# Nanobody mutations against a Bacteroidota cAMP-binding domain

The target was a Bacteroidota cAMP-binding domain of the kind found in CRP or in regulatory subunits of cAMP-dependent protein kinases.

Target sequence: MQKFIDHIKRYVVLNETETQFLISKVNVLTVKKKEFLLQEGNVCKANYFVEEGLLRMFFINEKGVEQITQFALENWWLSDYMSFTKQLNAQFCIQAVEQSEVIAIPYYIQDELFEKLPQLEKYFRMVMQRAYAASQMRFKYFYDYSKEENYRQFVSLFPEFVQRIPQYMLASYLGLTPEYLSELRKKN

Starting nanobody, numbered sequentially along the chain: QVQLQESGGGLVQAGGSLRLSCAASGNITSRDVMGWYRQAPGKEREFVASINYGGDANYADSVKGRFTISRDNAKNTVYLQMNSLKPEDTAVYYCAVTRPLSDYLWDVETYWGQGTQVTVSS

Predicted starting complex, target first:
């Protein structure tokens, strides 16, 4: 739980009493590789923070193919936010890519959490703003650059992440076929 | 935050060579990726080459084998050695620095130079 607390403390002040209150309200989950935190059609009951490991979010398209829309590494939050905030059926799956330790904030604890720790509203606003900005840049890159250019830029910017995931997941995430990604790798 | 100044452009005959330089002022970090882009008249800006702090380089297919990118981390300078130049290489060449802003993927910012003209005559 150390990364979770330290990440919050980057943005807001938490004293020891407040820290213990927060810890008492969240759940620590160990999720095995390929285990689901959320399946499409179920309600997303928690917002998830990655303490250790790696999660992916994806949906199954009309052709039965997995389309990965997001990864979450350490210090990331991940949920199907429409499902979480409205308690409606999820449109996405959330699954562990490797064995992971995850901090879950249940939906039904949020009112009490923000009432007792109002500084967490600033924390989540700032975190969500950065996540939204990252999503906007991902879309911009997809419009501004070819698939090959996106692959080369992504590998240049995030080499450690690229090494951490199976290549077919990287292909899905970048909008490539596994065969085309394999060809691009050989040209290096 | 980051200011970029290109130099080394000019007029050269086909088959010739040019070496572009781009000096970055401001704080460059080991996570910053330096690169070159180009824009021909009436065309969109396109990727040419990039290089990370560790020296790993990437090239567009159209320049691979003819262009070499390098960087001097001590001087915060990136270079583009351009050999076997073709008229199709005629463009304004822009230096770029792309910086990760957080732990999030795609949470990046790109800083651009003013550009330097490269003209390759036949």
């Amino acid at each position: 739980m150390q990364k979770f607390i330290d990440h919050i403390k980057r943005y807001v002040v938490l004293n020891e009493t407040e820290t213990q209150f927060l810890i008492s309200k969240v759940n620590v989950l160990t999720v095995k590789k390929k285990e689901f935190l959320l399946q499409e059609g179920n309600v997303c009951k928690a917002n998830y923070f990655v303490e250790e490991g790696l999660l992916r979010m994806f949906f199954i398209n009309e052709k039965g193919v997995e389309q990965i829309t997001q990864f979450a590494l350490e210090n990331w939050w991940l949920s199907d936010y429409m499902s979480f905030t409205k308690q409606l059926n999820a449109q996405f799956c959330i699954q562990a890519v490797e064995q992971s330790e995850v901090i879950a904030i249940p939906y039904y604890i949020q009112d009490e959490l923000f009432e007792k720790l109002p500084q967490l509203e600033k924390y989540f606003r700032m975190v969500m703003q950065r996540a939204y900005a990252a999503s906007q840049m991902r879309f911009k890159y997809f419009y501004d650059y070819s698939k090959e250019e996106n692959y080369r830029q992504f590998v240049s910017l995030f080499p450690e992440f690229v090494q951490r995931i199976p290549q077919y997941m990287l292909a899905s995430y970048l909008g490539l076929t596994p065969e085309y990604l394999s060809e691009l790798r050989k040209k290096n | 935050q980051v200011q970029l100044q290109e130099s080394g452009g000019g007029l050269v005959q086909a088959g010739g060579s040019l070496r572009l330089s781009c000096a970055a002022s401001g704080n460059i970090t080991s996570r910053d990726v330096m690169g070159w882009y180009r824009q021909a008249p009436g065309k969109e800006r396109e990727f040419v080459a990039s290089i990370n702090y560790g020296g790993d380089a990437n090239y567009a297919d159209s320049v691979k084998g003819r262009f070499t990118i390098s960087r001097d981390n001590a001087k915060n300078t990136v270079y583009l050695q351009m050999n076997s130049l073709k008229p199709e290489d005629t463009a304004v060449y822009y230096c770029a620095v792309t910086r990760p802003l957080s732990d999030y993927l795609w949470d990046v910012e790109t800083y651009w130079g003013q550009g330097t003209q490269v003209t390759v005559s036949s």

All structures and binding effects described here were predicted by computation rather than measured in a laboratory.

## V33I, T98I and V108L

In the starting nanobody, the first reference, Val33 in CDR1 rested against the target's Ser156 and Leu157. Thr98 and Val108 in CDR3 also touched that leucine. With all three mutated, the variant ranked better and became the reference.

Binder Leu108 reached target Met137 and Tyr141 as well as Leu157, while the new isoleucines only grazed the surface. Larger aliphatic side chains probably covered this hydrophobic patch more fully, although no single mutation could be credited.

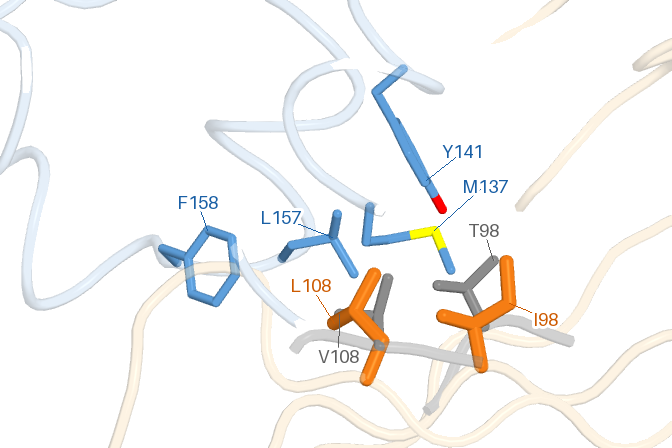
V108L and T98I near Met137, Tyr141, Leu157 and Phe158, with old side chains in gray, new ones in orange and target residues in blue. In every panel, a dashed line is a polar contact in that particular model; the description keeps to bonds found in a majority of the models.

## L105P

Leu105 in CDR3 lay among the target's Phe71, Leu73, Phe154, Phe158, Phe161 and Tyr173. The proline variant ranked far worse and was dropped.

No reliable bound arrangement was predicted. Proline shortens the side chain and restricts the backbone, either of which might have unsettled the loop in this reference.

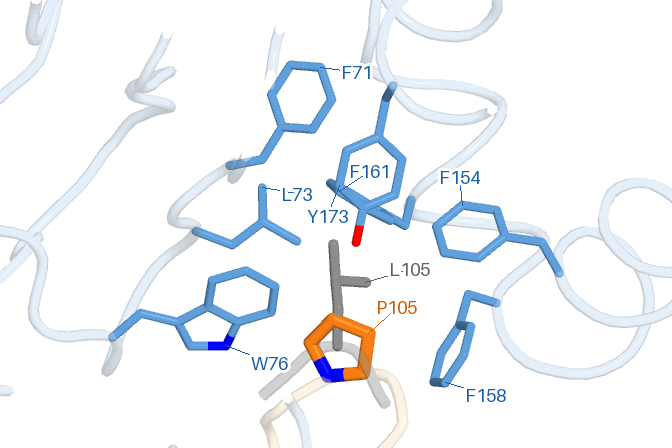
L105P with target Phe71, Leu73, Trp76, Phe154, Phe158, Phe161 and Tyr173.

## S50L

Ser50 in CDR2 only brushed the target's Gln153. Leucine improved predicted binding, and this variant became the reference.

Leu50 packed against target Gln153 and Ser156. The binder's framework Tyr37 also gained contact with target Tyr145 and a hydrogen bond to Gln153. Leucine likely filled space that serine had left empty along the target helix.

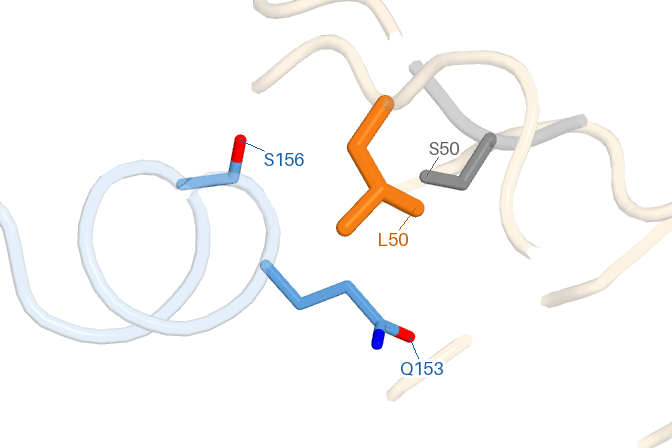
S50L beside target Gln153 and Ser156.

## W106Q

Trp106 in CDR3 packed against the target's Ala134, Arg138, Tyr141, Phe154 and Phe158 and hydrogen-bonded to its Tyr173. Glutamine made the modelled interaction much weaker, so tryptophan stayed.

The variant could not be placed on the target with confidence. Glutamine can form hydrogen bonds, but it presumably could not replace the broad indole ring in this largely aromatic pocket.

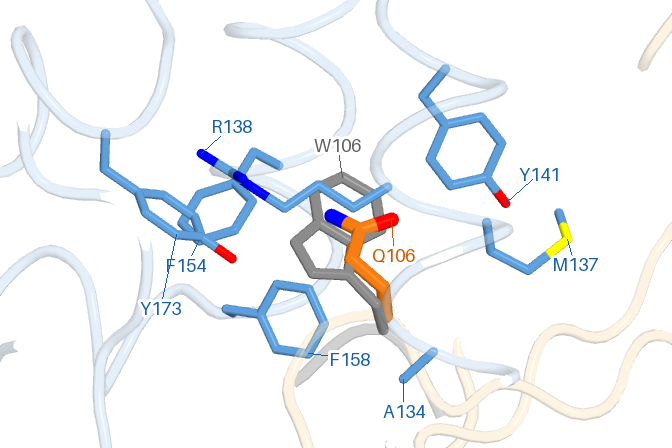
W106Q with target Ala134, Met137, Arg138, Tyr141, Phe154, Phe158 and Tyr173.

## I33V, L50S and E109T

Binder Ile33 touched target Leu157, and binder Leu50 touched target Gln153 and Ser156. Glu109 in CDR3 had no consistent partner. Mutating them together reduced predicted binding, and the reference was retained.

Val33 still reached target Leu157 and Thr109 found no steady contact, but Ser50 merely skimmed target Gln153. Binder Asn58 also lost its hydrogen bond to target Ser156. Lost packing at position 50 was the likeliest cause, given the S50L result, though this variant did not isolate it.

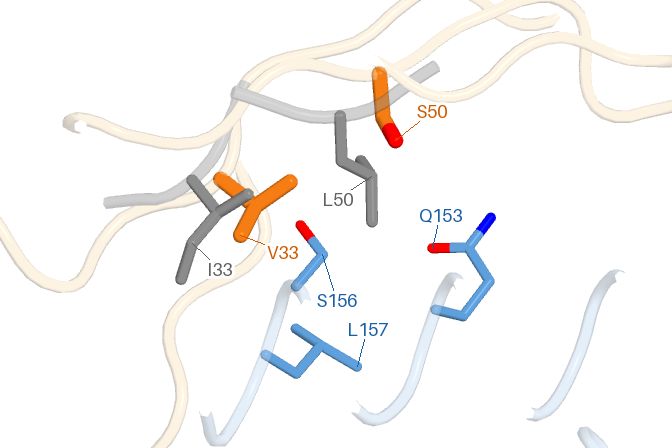
I33V and L50S near target Gln153, Ser156 and Leu157.

## N58D

Asn58 in CDR2 hydrogen-bonded to the target's Ser156. With aspartate there, the nanobody was expected to be a much weaker binder, and the mutation was discarded.

Asp58 formed a salt bridge with target Arg152 instead, while binder Tyr37 lost its contacts with target Tyr145 and Gln153. The new charge may have drawn this face of the nanobody out of register, costing more than the salt bridge provided.

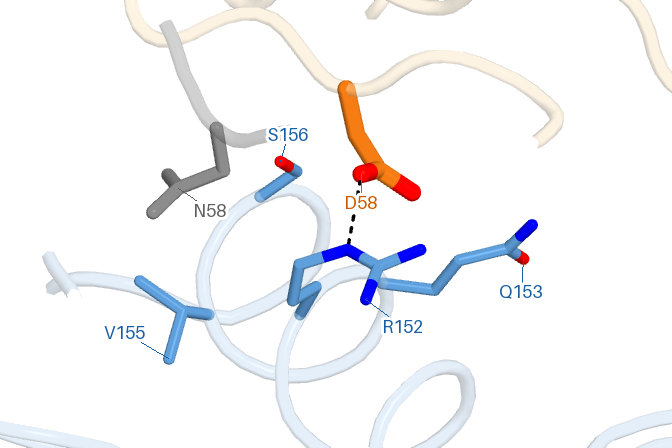
N58D with target Arg152, Gln153, Val155 and Ser156.

## L105P with Leu50 present

In the reference carrying Leu50, binder Leu105 touched the target's Trp76, Phe154, Phe158 and Phe161. This time the proline variant ranked better and was carried forward as the reference.

Pro105 sat against target Phe154, Phe161 and Tyr173. Its neighbor Tyr104 gained a hydrogen bond to the backbone of target Phe71 and packing with Leu73. The two proline variants differed only at position 50, so proline's effect may have depended on how the rest of the nanobody was seated. The contacts alone did not explain the reversal.

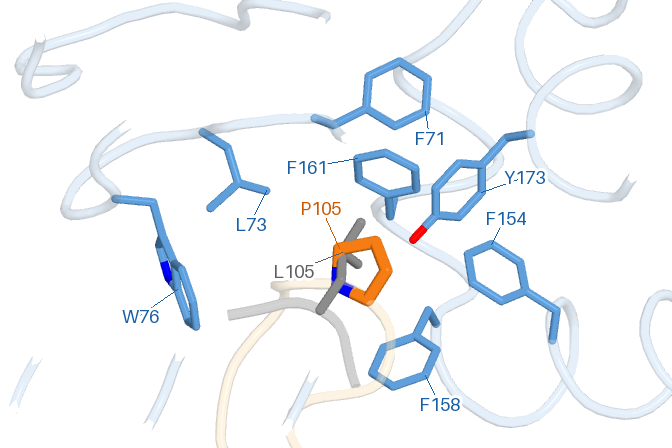
L105P among target Phe71, Leu73, Trp76, Phe154, Phe158, Phe161 and Tyr173.

## Y59R

Tyr59 in CDR2 made only glancing contact with the target's Arg152. Arginine weakened the modelled interaction and was not kept.

Arg59 was just as peripheral, yet some CDR3 packing disappeared, including that of Pro105 with target Tyr173. A positive charge near target Arg152 may have been unfavorable, but the local contacts offered no clear explanation.

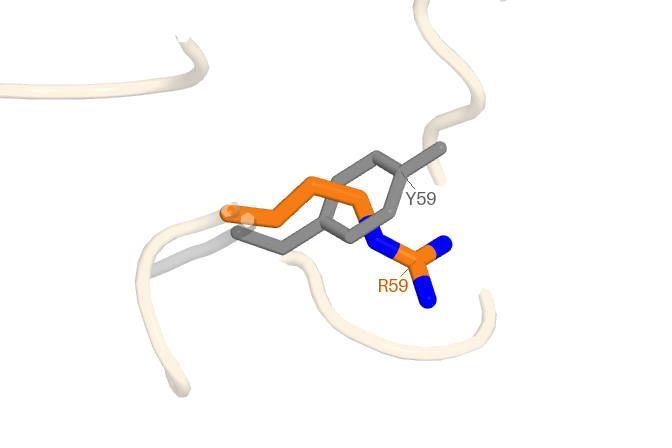
Y59R, with no target residue close enough to be drawn.

## L50H

Binder Leu50 lay against the target's Gln153, Ser156 and Leu157. The histidine variant ranked worse, leaving leucine in place.

His50 kept those partners and added a hydrogen bond to Ser156, but binder Tyr104 and Pro105 lost contact with target Leu73 and Tyr173, respectively. Taken with the serine results, this suggested that the position preferred nonpolar bulk to hydrogen bonding.

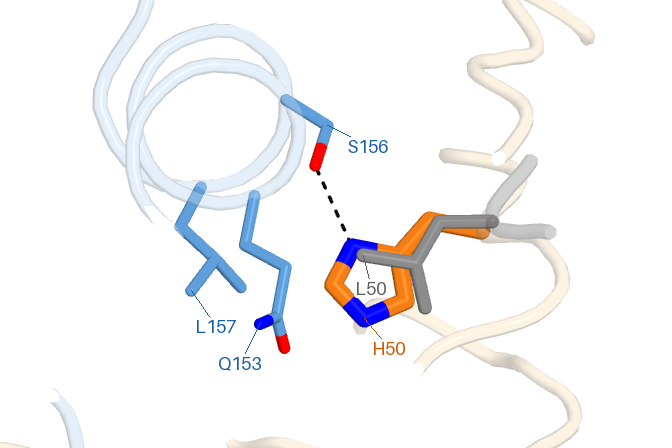
L50H beside target Gln153, Ser156 and Leu157.

## Y104P

Tyr104 in CDR3 hydrogen-bonded to the target's Gln70 and the backbone of Phe71, and packed against Phe71, Leu73, Trp76 and Ala134. Predicted binding fell sharply with proline, which was rejected.

No dependable complex emerged. Proline removed both a long side chain and a backbone NH, and placing it directly before Pro105 may have overconstrained the loop.

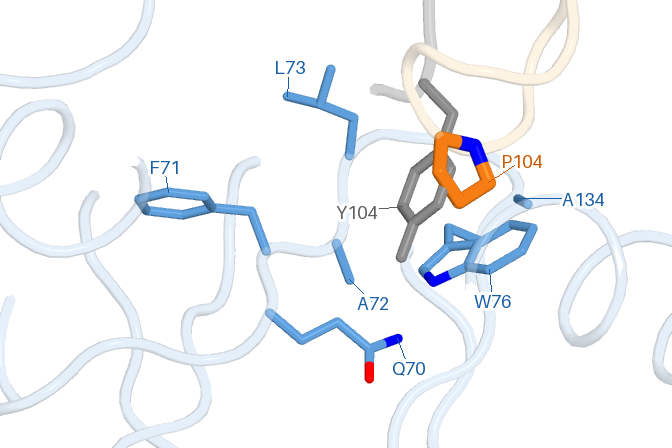
Y104P with target Gln70, Phe71, Ala72, Leu73, Trp76 and Ala134.

## D103G

Asp103 in CDR3 sat near the like charge of the target's Glu160. The glycine variant ranked far worse, and aspartate remained.

Gly103 barely reached target Leu73, Glu74 and Phe161. Farther away, binder Tyr37 lost packing with target Tyr145 and Gln153, and binder Phe47 lost its backbone hydrogen bond to target Glu149. Glycine's flexibility may have loosened the loop, outweighing any relief from repulsion.

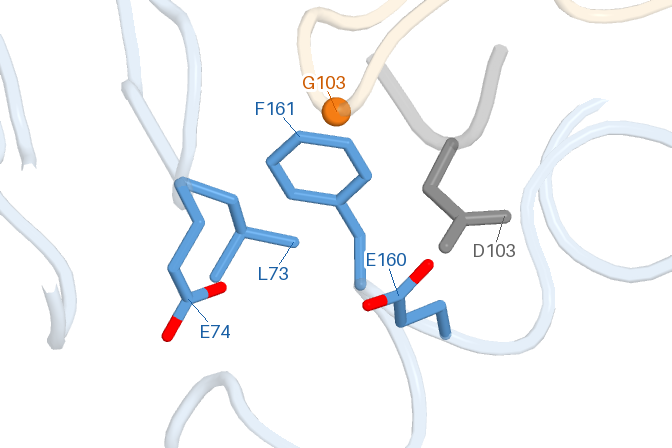
D103G near target Leu73, Glu74, Glu160 and Phe161.

## Y104M

Binder Tyr104 combined hydrogen bonds to target Gln70 and Phe71 with packing around Leu73 and Trp76. Methionine left predicted binding essentially unchanged, and the reference kept tyrosine.

Met104 made neither hydrogen bond but packed against target Phe71, Ala72, Leu73 and Trp76. Hydrophobic coverage of this patch therefore seemed sufficient without the polar contacts.

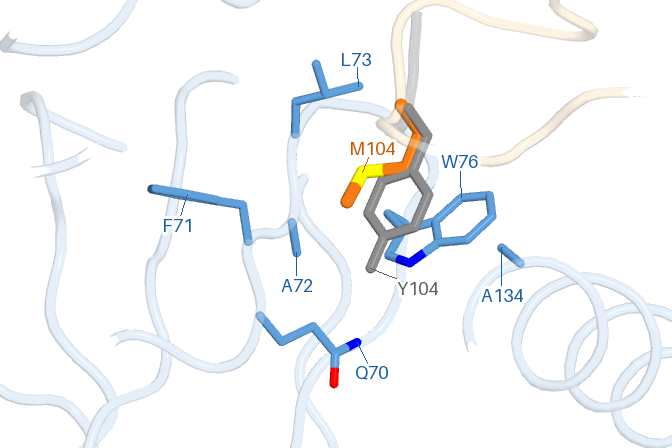
Y104M with target Gln70, Phe71, Ala72, Leu73, Trp76 and Ala134.

## S102D, Y104H and P105L

In CDR3, Ser102 lightly touched target Trp76, Arg130 and Phe158, Tyr104 covered the patch around target Phe71, and Pro105 met target Phe154, Phe161 and Tyr173. The triple variant was expected to be a much weaker binder and was set aside.

The nanobody shifted on the target. Asp102 formed a salt bridge with target Arg10 and Leu105 packed among the aromatics, but His104 packed only against target Ala131. Binder Tyr37 lost target Tyr145 and Gln153. The shift probably cost more than the new contacts returned, though the mutations' individual effects could not be separated.

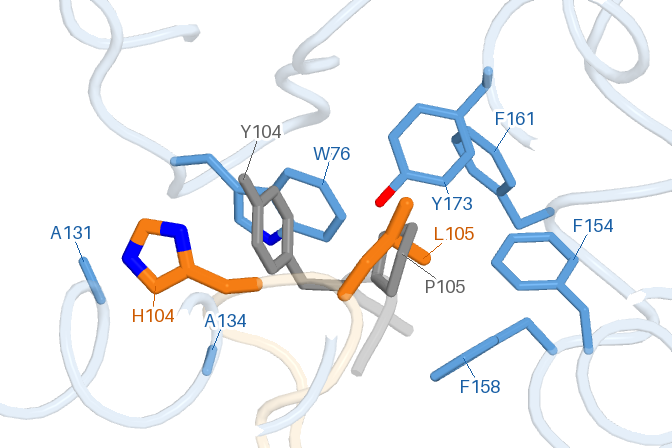
P105L and Y104H with target Trp76, Ala131, Ala134, Phe154, Phe158, Phe161 and Tyr173.

## L108I

Leu108 in CDR3 rested on the target's Met137 and Phe158. Isoleucine ranked about the same and did not displace the reference.

Ile108 preserved both contacts and also touched target Tyr141. The site appeared to tolerate different branching in an aliphatic side chain of equal size.

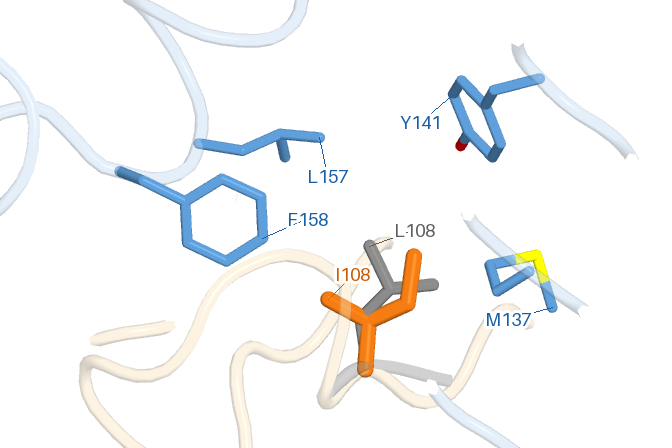
L108I near target Met137, Tyr141, Leu157 and Phe158.

## I33V, I98T and L108V

Binder Ile33 and Ile98 both touched target Leu157, while binder Leu108 contacted target Met137 and Phe158. Restoring the starting residues greatly weakened the modelled interaction, so the reference stood.

Val33 and Thr98 still reached target Leu157, but Val108 lost Met137. Binder Tyr37 and Leu50 also lost packing with target Gln153 and Ser156, respectively. This supported the value of the larger residues as a group, without showing which mattered most.

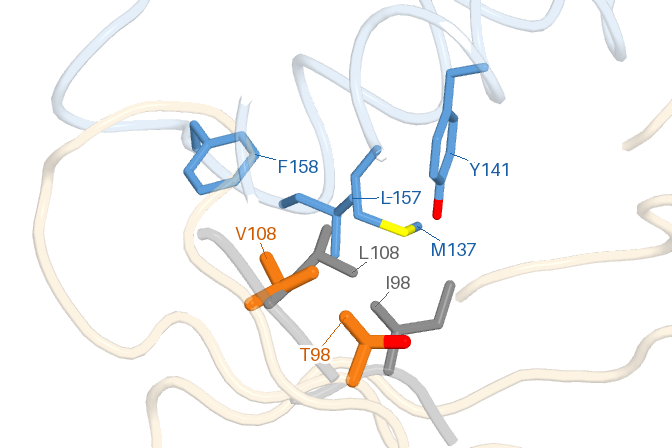
L108V and I98T near target Met137, Tyr141, Leu157 and Phe158.

## The overall best design

The best design carried V33I, S50L, T98I, L105P and V108L. It ranked far better than the starting nanobody, and its interface was predicted with confidence.

Final sequence: QVQLQESGGGLVQAGGSLRLSCAASGNITSRDIMGWYRQAPGKEREFVALINYGGDANYADSVKGRFTISRDNAKNTVYLQMNSLKPEDTAVYYCAVIRPLSDYPWDLETYWGQGTQVTVSS

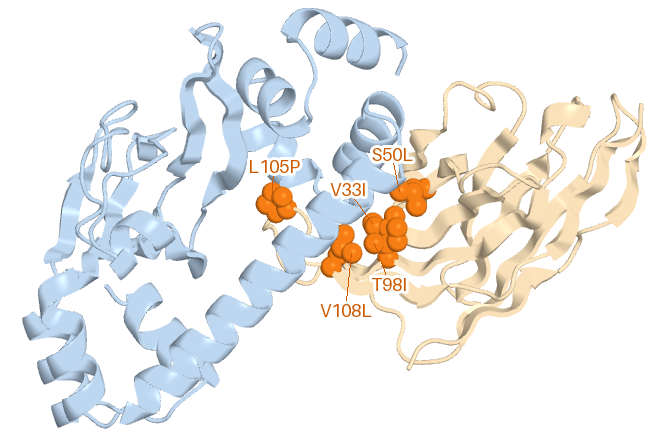
The final complex, with the target in pale blue, the binder in pale orange and side chains that differ from the start as orange spheres.

## What the predictions favored for this target

The predictions favored a CDR3 that filled the target's hydrophobic surfaces. Binder Trp106 supplied a large aromatic ring against target Ala134, Arg138, Tyr141 and Phe154. Tyrosine or methionine at binder position 104 covered target Phe71, Leu73 and Trp76. Proline at 105 suited the neighboring aromatics, but only in the background carrying Leu50. Binder Asp107, never mutated, paired with target Arg130.

Aliphatic bulk was preferred around that core: leucine or isoleucine at binder position 108 against target Met137 and Phe158, in combination with Ile33 and Ile98 against target Leu157. Along the target's Gln153 and Ser156, the favored binder residues were nonpolar Leu50 and neutral Asn58, with framework Tyr37 seated against target Tyr145 and Gln153.

The predictions disfavored glutamine at binder position 106, proline at 104, glycine at 103, serine or histidine at 50, aspartate at 58 and arginine at 59. An added salt bridge or hydrogen bond did not compensate in variants that lost packing elsewhere.